# Fitting a helical minibinder to a TfoX domain

A binder for this site faces a mixed chemical problem. Aromatic rings and methionines, spread over strands and loops, lie among arginines, lysines and asparagines. Covering the greasy groups releases water favorably, but burying a polar neighbor without giving it a partner is costly.

The target is a TfoX N-terminal domain-containing protein from Planctomycetaceae, possibly just one domain of it, and the binder has 92 residues. Every structure here, and every gain, loss or lack of change, is computed rather than measured.

Target sequence: MPYSQSLAGRTRDLLAGRRDIEEKRMFGGIVFLLNGNMLVGIWKDSIIARLGAEEAEAALQEPDVGPFDITGKPMKNWVLVGPDGVDTDEQLRSWIDRAERFVWTLPAK

Starting binder: ESPYKAFLESLDKEEAFNFFLFAAAEALEALKNKEEDGEENLLEAYEFAKEFISVPPSDEELAEEIEKVAENLEKYIKAFEKMEKKAKKRLQ

Here is the predicted structure of the unmutated complex.
Amino acid sequence: MPYSQSLAGRTRDLLAGRRDIEEKRMFGGIVFLLNGNMLVGIWKDSIIARLGAEEAEAALQEPDVGPFDITGKPMKNWVLVGPDGVDTDEQLRSWIDRAERFVWTLPAK
Amino acid sequence: ESPYKAFLESLDKEEAFNFFLFAAAEALEALKNKEEDGEENLLEAYEFAKEFISVPPSDEELAEEIEKVAENLEKYIKAFEKMEKKAKKRLQ
Repeated sequence: MPYSQSLAGRTRDLLAGRRDIEEKRMFGGIVFLLNGNMLVGIWKDSIIARLGAEEAEAALQEPDVGPFDITGKPMKNWVLVGPDGVDTDEQLRSWIDRAERFVWTLPAK
Repeated sequence: ESPYKAFLESLDKEEAFNFFLFAAAEALEALKNKEEDGEENLLEAYEFAKEFISVPPSDEELAEEIEKVAENLEKYIKAFEKMEKKAKKRLQ
């Protein structure tokens, strides 16, 4: 299995009770959608976070954060946060909150 | 309705193409490593590719890249199916 079930469970728990959140299996991992827009995804031991261009650029200055460039092309609105960057629930919640601030600016689906 | 349609509608064309490539790469790695869910990942990537191609891009170069990826996925699906058929016969 290509994703951490523990990380997925922790993320699910932090988003529990949210009626605007939908969970779907995609890309061999789990994706959480906020009103139809991808918020975060669980891939291996990392999360894919949709932060928007300004916040993604800022986040890339932080430890354990890298570009989301699996295909060899970095995507400017997205970052990949490694396991040390989501080790605690406080860290994981912070990334979810940062992604949520951007995703709320997108049209609902 | 396809589970990929809503996801694709949340993305611009460049993002959708990159996620298509990501899905294909994940499926290929799962098959190469003979992971339990490798076939499921390949089918997901194939269904994603079909949905993405159903609204063809106006850029001819991008359309050619999409077609190449879709053809490669189809070849890997066919090769995987042949390998599974041989393995099942040997287990019988």

Binder helix 2 lays Phe19 and Phe22 across a hydrophobic patch that includes target Phe27, Trp43, Phe68 and Trp78. Helix 1 covers target Met26 and Met38, while binder Asp37 and Glu40 pair with target Arg25. Each step edits the template, meaning the best design so far.

## The aromatic patch and the Arg25 edge

Step 1 combines Phe19Val with Glu40Lys, and computed binding goes down sharply. The helix 2 phenylalanine touches target Phe27, Met38, Phe68, Met75 and Trp78, a span that valine probably cannot cover. The lysine also replaces a salt-bridge partner of target Arg25 with a like charge. The variant cannot be placed reliably, so both explanations are inferences.

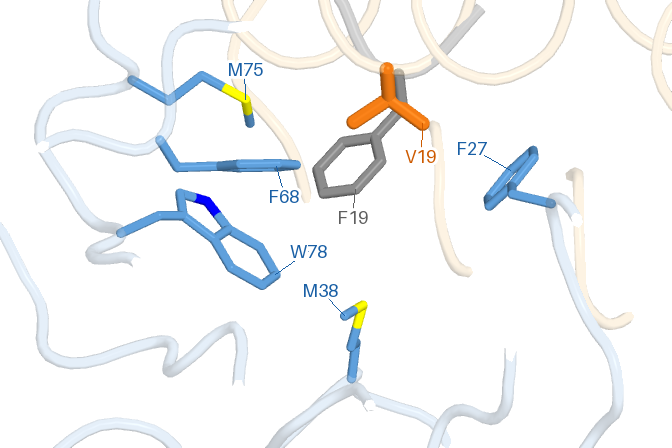
Phe19Val beside target Phe27, Phe68 and Trp78, with the old side chain gray, the new one orange and target residues blue. The close-ups each come from a single predicted structure, whose polar contacts are dashed; the text goes by what most predictions agree on, which may be fewer bonds.

Step 2 tries Phe7Trp, Phe19Val, Asp37Asn and Glu40Asp, and comes out far behind in the prediction, with no dependable pose. Besides removing the same ring, it neutralizes one partner of target Arg25 and shortens another. In helix 1, tryptophan may crowd the space where Phe7 meets target Met26, Phe27 and Met38.

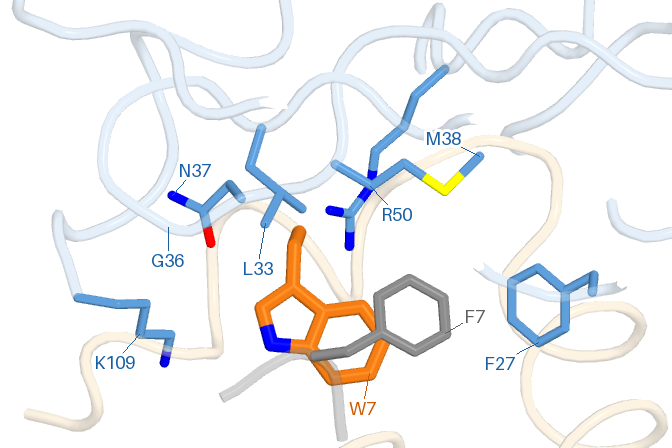
Phe7Trp, overlaid on the template's pose, near target Phe27, Leu33 and Met38.

Phe19Leu and Glu44Pro, in step 3, are strongly disfavored by the calculation. Leucine remains hydrophobic but lacks the flat face that Phe19 offers the target's aromatics. Binder Glu44 only grazes the target's Phe27 loop, but proline could disrupt helix 3. The uncertain docking leaves both possibilities open.

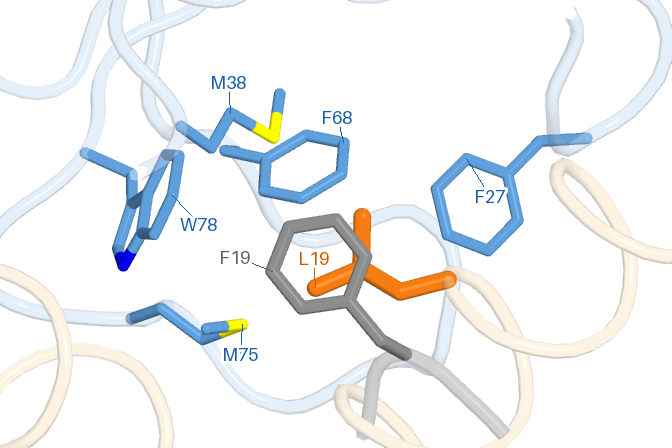
Phe19Leu, overlaid on the template's pose, among target Phe27, Met38, Phe68 and Trp78.

## Helix 2 and its flanks

Step 4 brings Glu9Asp, Glu15Gln, Leu21Phe and Asp37Asn, and is predicted to bind much worse. In the template, Glu15 hydrogen-bonds to target Asn77 and Trp78, and a neutral amide may do this less well. The other edits affect a backbone hydrogen bond to target Lys109, packing against target Thr71 and the bridge to target Arg25. No clear pose emerges to separate them.

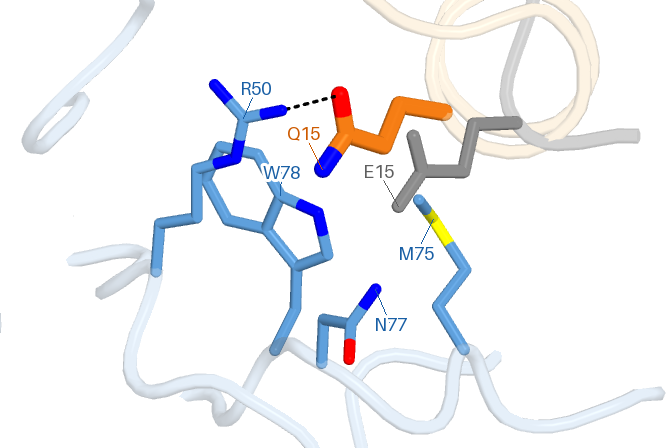
Glu15Gln beside target Arg50, Met75, Asn77 and Trp78.

With Ala23Leu, Glu26Met, Glu40Lys and Glu44Lys in step 5, computed binding goes down. Binder Ala23 sits against target Phe27, where leucine may be too large, and methionine cannot reproduce the hydrogen bond from binder Glu26 to target Trp43. The new lysines could also repel target Arg25, although the variant's placement is unresolved.

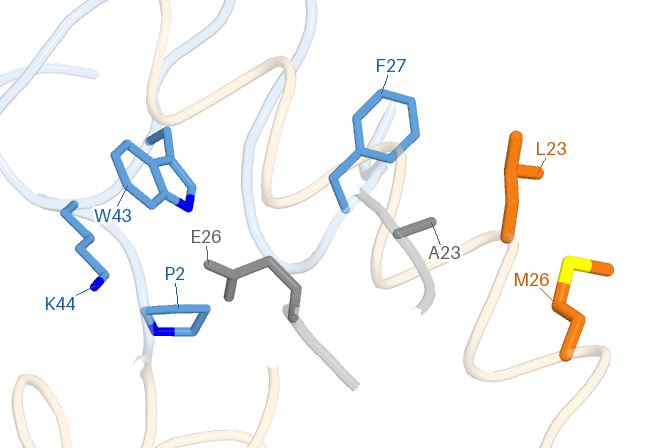
Glu26Met and Ala23Leu, overlaid on the template's pose, near target Phe27, Trp43 and Lys44.

Step 6, made of Phe7Ala, Phe22Leu, Asp37Thr and Glu44Ile, is predicted to weaken binding. It removes the binder rings that cover target Met26 and Met38 on one side and target Trp43, Ile48 and Phe68 on the other, along with a charge facing target Arg25. Lost packing is plausible, but there is no trustworthy complex to inspect.

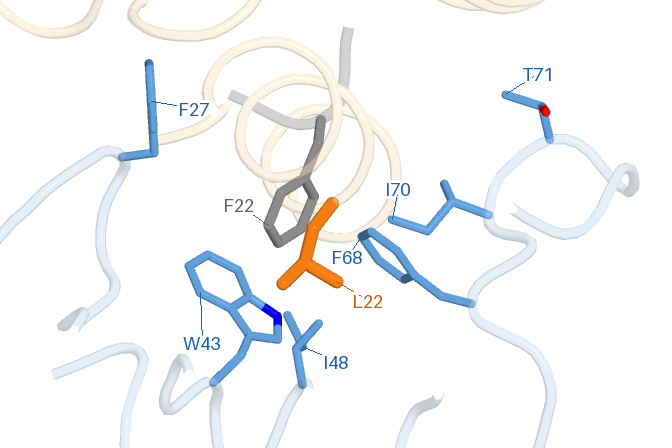
Phe22Leu among target Phe27, Trp43, Ile48 and Phe68.

Step 7 makes the single edit Leu11Ile and comes out behind in the prediction. This residue, in the loop before helix 2, rests against target Trp78. The isomers are similarly greasy, so branching closer to the backbone presumably spoils the fit or the loop's shape. The new contacts cannot be assigned.

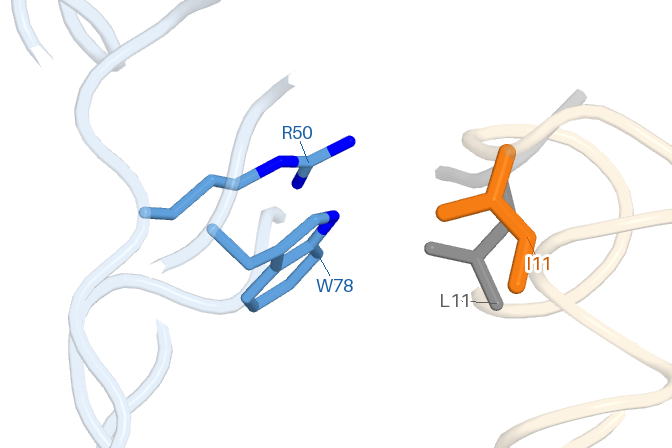
Leu11Ile beside target Arg50 and Trp78.

Glu15Phe and Glu44Leu follow in step 8, and computed binding falls steeply, with no settled pose. Phenylalanine cannot accept the hydrogen bonds that Glu15 takes from target Asn77 and Trp78. Together with step 4, this suggests that the spot prefers a carboxylate, though neither step isolates it.

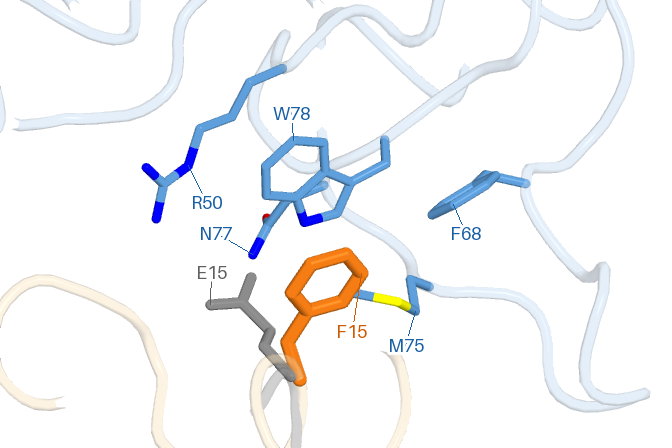
Glu15Phe, overlaid on the template's pose, near target Met75, Asn77 and Trp78.

Step 9 brings Ala6Lys, Asn18His, Phe19Trp and Glu26Met, and is predicted to strengthen binding, so all four enter the template. The pose shifts. Binder Trp19 gives up target Met75 but reaches Trp43 and Ile48, suggesting that the larger ring fills the patch better. Binder His18 trades a hydrogen bond to target Thr71 for packing along Ile70 and Thr71, while keeping Met75. Binder Lys6 now lies against target Lys109, and binder Met26 touches target Trp43 without the former hydrogen bond. Elsewhere, binder Glu14 gains a salt bridge to target Lys73. The credit belongs to the group.

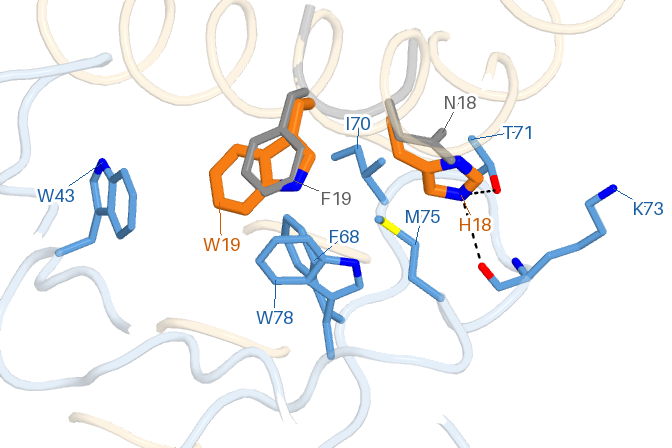
Phe19Trp and Asn18His among target Trp43, Phe68, Ile70, Met75 and Trp78.

## Around the target's Phe27 loop and Arg50

Step 10, Tyr4Phe alone, is disfavored by the calculation. This helix 1 tyrosine contacts target Met26 and Phe27, whereas phenylalanine keeps only Phe27. No hydrogen bond is evident for the hydroxyl, so it may help by positioning the ring.

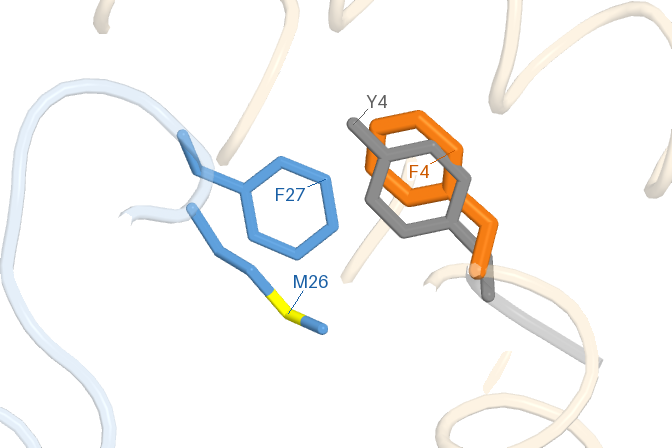
Tyr4Phe beside target Met26 and Phe27.

Step 11 pairs Pro3Tyr with Ser10Asp and is predicted to bind far worse. Binder Pro3 hardly reaches target Lys24, while Ser10, at the end of helix 1, hydrogen-bonds to target Arg50. Aspartate looks like a natural partner for arginine, but it may fit poorly or be costly to desolvate here. Without a credible pose, neither edit can be blamed alone.

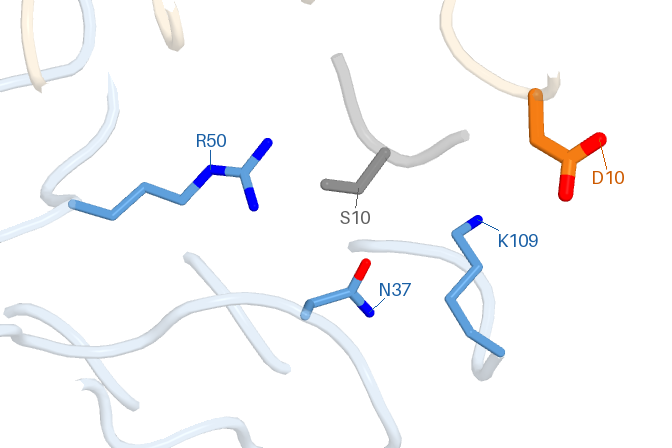
Ser10Asp, overlaid on the template's pose, near target Asn37, Arg50 and Lys109.

With Glu44Val and Glu65Asp in step 12, computed binding goes down. In the current template, Glu44 lies against target Met26 and Phe27 and hydrogen-bonds to the Phe27 backbone. Valine holds no lasting contact, the pose shifts, and binder Leu11 and Glu14 lose target Trp78 and Lys73, respectively. Position 65 in helix 4 stays off the target, making the valine the likelier cause.

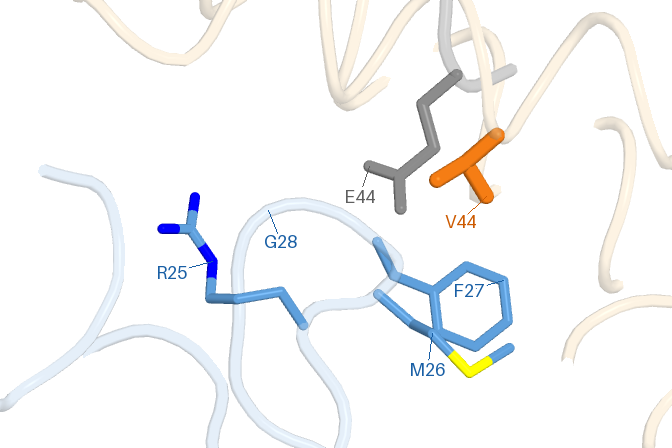
Glu44Val beside target Met26, Phe27 and Gly28.

Step 13 combines Tyr4Phe, Glu15Gly, Phe22Trp and Phe48Arg, and lands far behind in the prediction, its docking undefined. Beyond repeating the edit from step 10, it removes the side chain bonded to target Asn77 and Trp78 and enlarges the ring facing target Trp43. It also puts a charge where helix 3 covers target Phe27. Any of these could contribute.

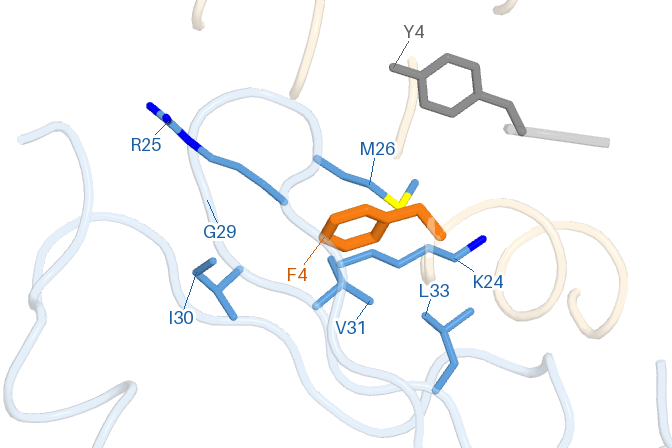
Tyr4Phe, overlaid on the template's pose, near target Lys24, Arg25 and Met26.

Ala23Phe, Glu65Gly, Met83Leu and Lys86Asn make up step 14, which is predicted to weaken binding. The new ring reaches target Met26, Phe27 and Trp43, but binder Phe7 and Trp19 both lose Phe27, so it may displace useful packing. In helix 4, leucine drops the contacts of Met83 with target Val65, Gly66 and Leu80. Binder positions 65 and 86 make no persistent contact before or after.

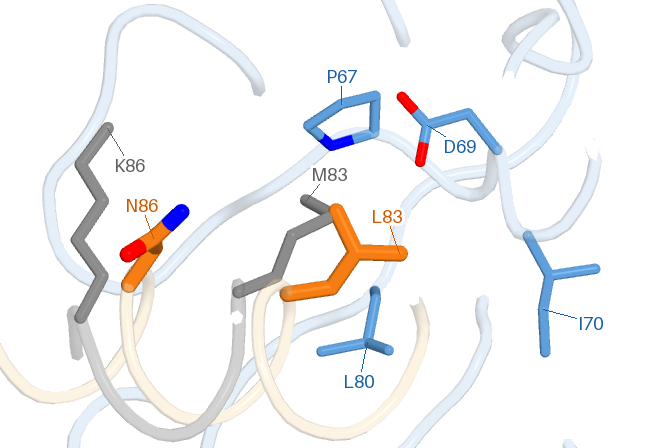
Met83Leu and Lys86Asn near target Pro67, Asp69, Ile70 and Leu80, with the old binder overlaid on the new pose.

Step 15 makes the single edit Asn41Leu, and computed binding goes up. The helix 3 asparagine only brushes target Gly28, whereas leucine settles against both Phe27 and Gly28. A nonpolar side chain probably suits this loop because it can shield the ring without burying an amide. Leu41 joins the template.

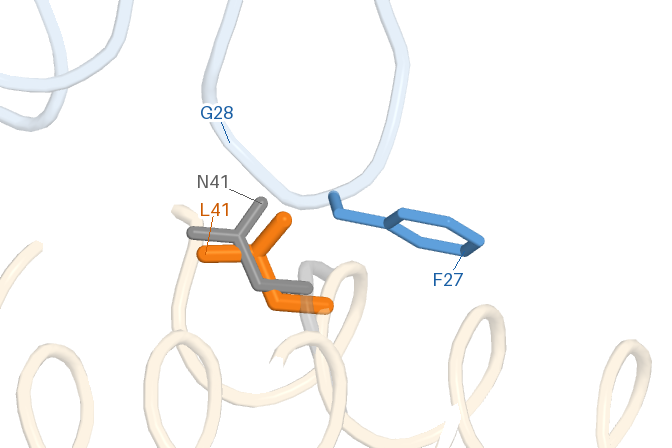
Asn41Leu beside target Phe27 and Gly28.

Step 16 pairs Phe7Ile with Ala23Gly and comes out ahead in the prediction, so both are carried forward. Isoleucine keeps the contacts with target Met26 and Met38, while glycine nearly lets go of target Phe27. Binder Ser10 gains a hydrogen bond to target Asn37 and binder Glu14 reaches target Met75, although binder Tyr4 loses target Phe27 and Leu41 loses target Gly28. The smaller side chains may let the helices seat better, but their effects cannot be separated.

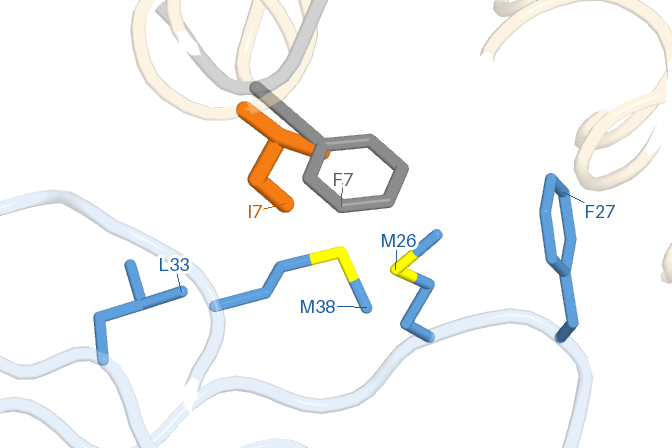
Phe7Ile among target Met26, Phe27, Leu33 and Met38.

## The rims at target Lys73 and Lys24

His18Arg, alone in step 17, is predicted to bind worse. The helix 2 histidine lies along target Phe68, Asp69, Ile70 and Met75 and hydrogen-bonds to the Ile70 backbone. Arginine keeps only Met75 from that set and brings its charge close to target Lys73, whose salt bridge with binder Glu14 disappears. Repulsion and lost fit probably both matter.

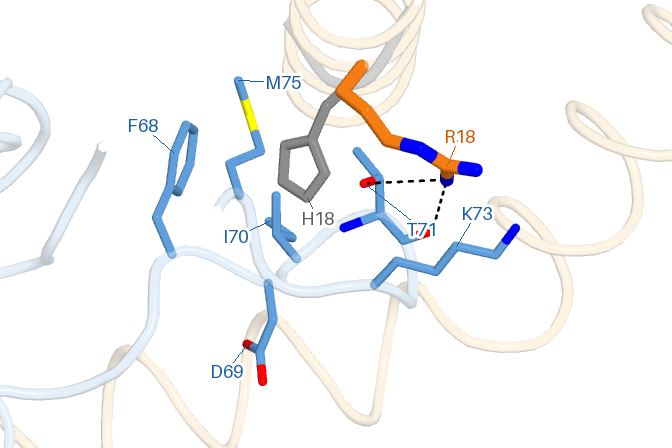
His18Arg near target Phe68, Ile70, Lys73 and Met75.

Step 18 introduces Pro3Tyr, Ala25Lys, Glu44Asp and Pro57Leu, and is favored by the calculation, becoming the template. In a shifted pose, binder Tyr3 lies against target Lys24 and hydrogen-bonds to it and to the Arg25 backbone, where proline had no stable contact. This points toward Ser10Asp as the trouble in step 11, although the template differs. Binder Asp44 preserves the hydrogen bond to the target's Phe27 backbone. Binder Lys25 only skims target Ile70, against which alanine packed, and position 57 remains out of contact. Again, no edit is isolated.

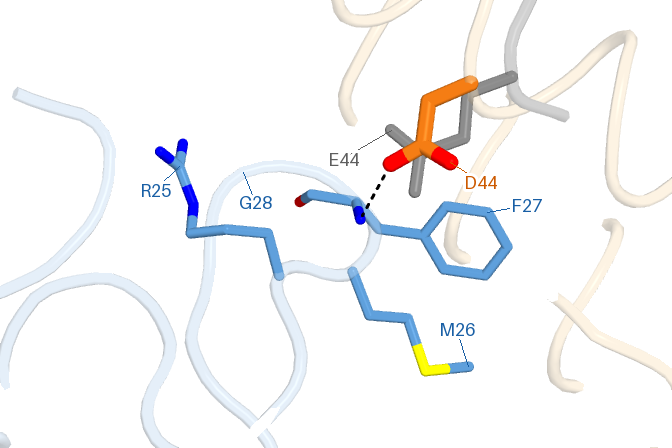
Glu44Asp beside target Arg25, Met26, Phe27 and Gly28.

## The whole interface

The design from step 18 is the best of the run and is predicted to bind far better than the start. It carries the edits of steps 9, 15, 16 and 18.

Final binder: ESYYKKILESLDKEEAFHWFLFGAKMALEALKNKEEDGEELLLDAYEFAKEFISVPLSDEELAEEIEKVAENLEKYIKAFEKMEKKAKKRLQ

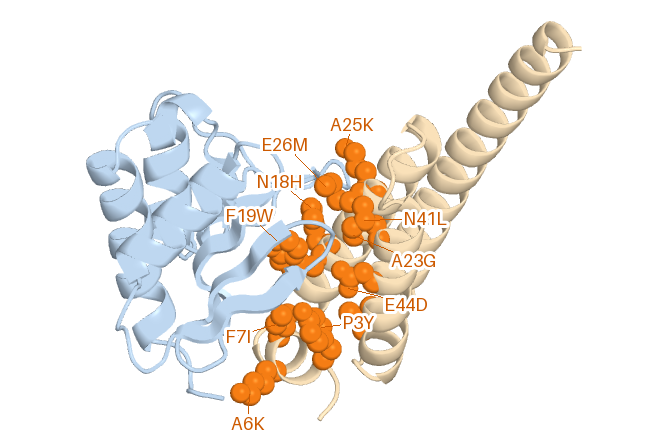
The final complex, with the target pale blue, the binder pale orange and side chains that differ from the start as orange spheres.

The predictions favor an aromatic center on helix 2, with Trp19 and Phe22 covering target Phe27, Trp43, Ile48 and Phe68. Around it they favor well-fitted hydrophobic side chains: Ile7 against target Met26 and Met38, Leu11 against target Trp78, and Leu41 and Phe48 against target Phe27. Designs fare better when binder position 23 stays small.

At the rim, they favor specific polar partners: Ser10 for target Asn37 and Arg50, Glu15 for target Arg50, Asn77 and Trp78, and Glu14 for target Lys73. The target's backbone is engaged by binder Tyr3, His18 and an acid at position 44, with Tyr4 covering target Met26.

The clearest edits to avoid, each disfavored on its own, are Leu11Ile, Tyr4Phe and His18Arg. Combined edits warn more tentatively against an aliphatic residue at binder position 19, bulk at 23, aspartate at 10, and removing the carboxylate at 15 or 44.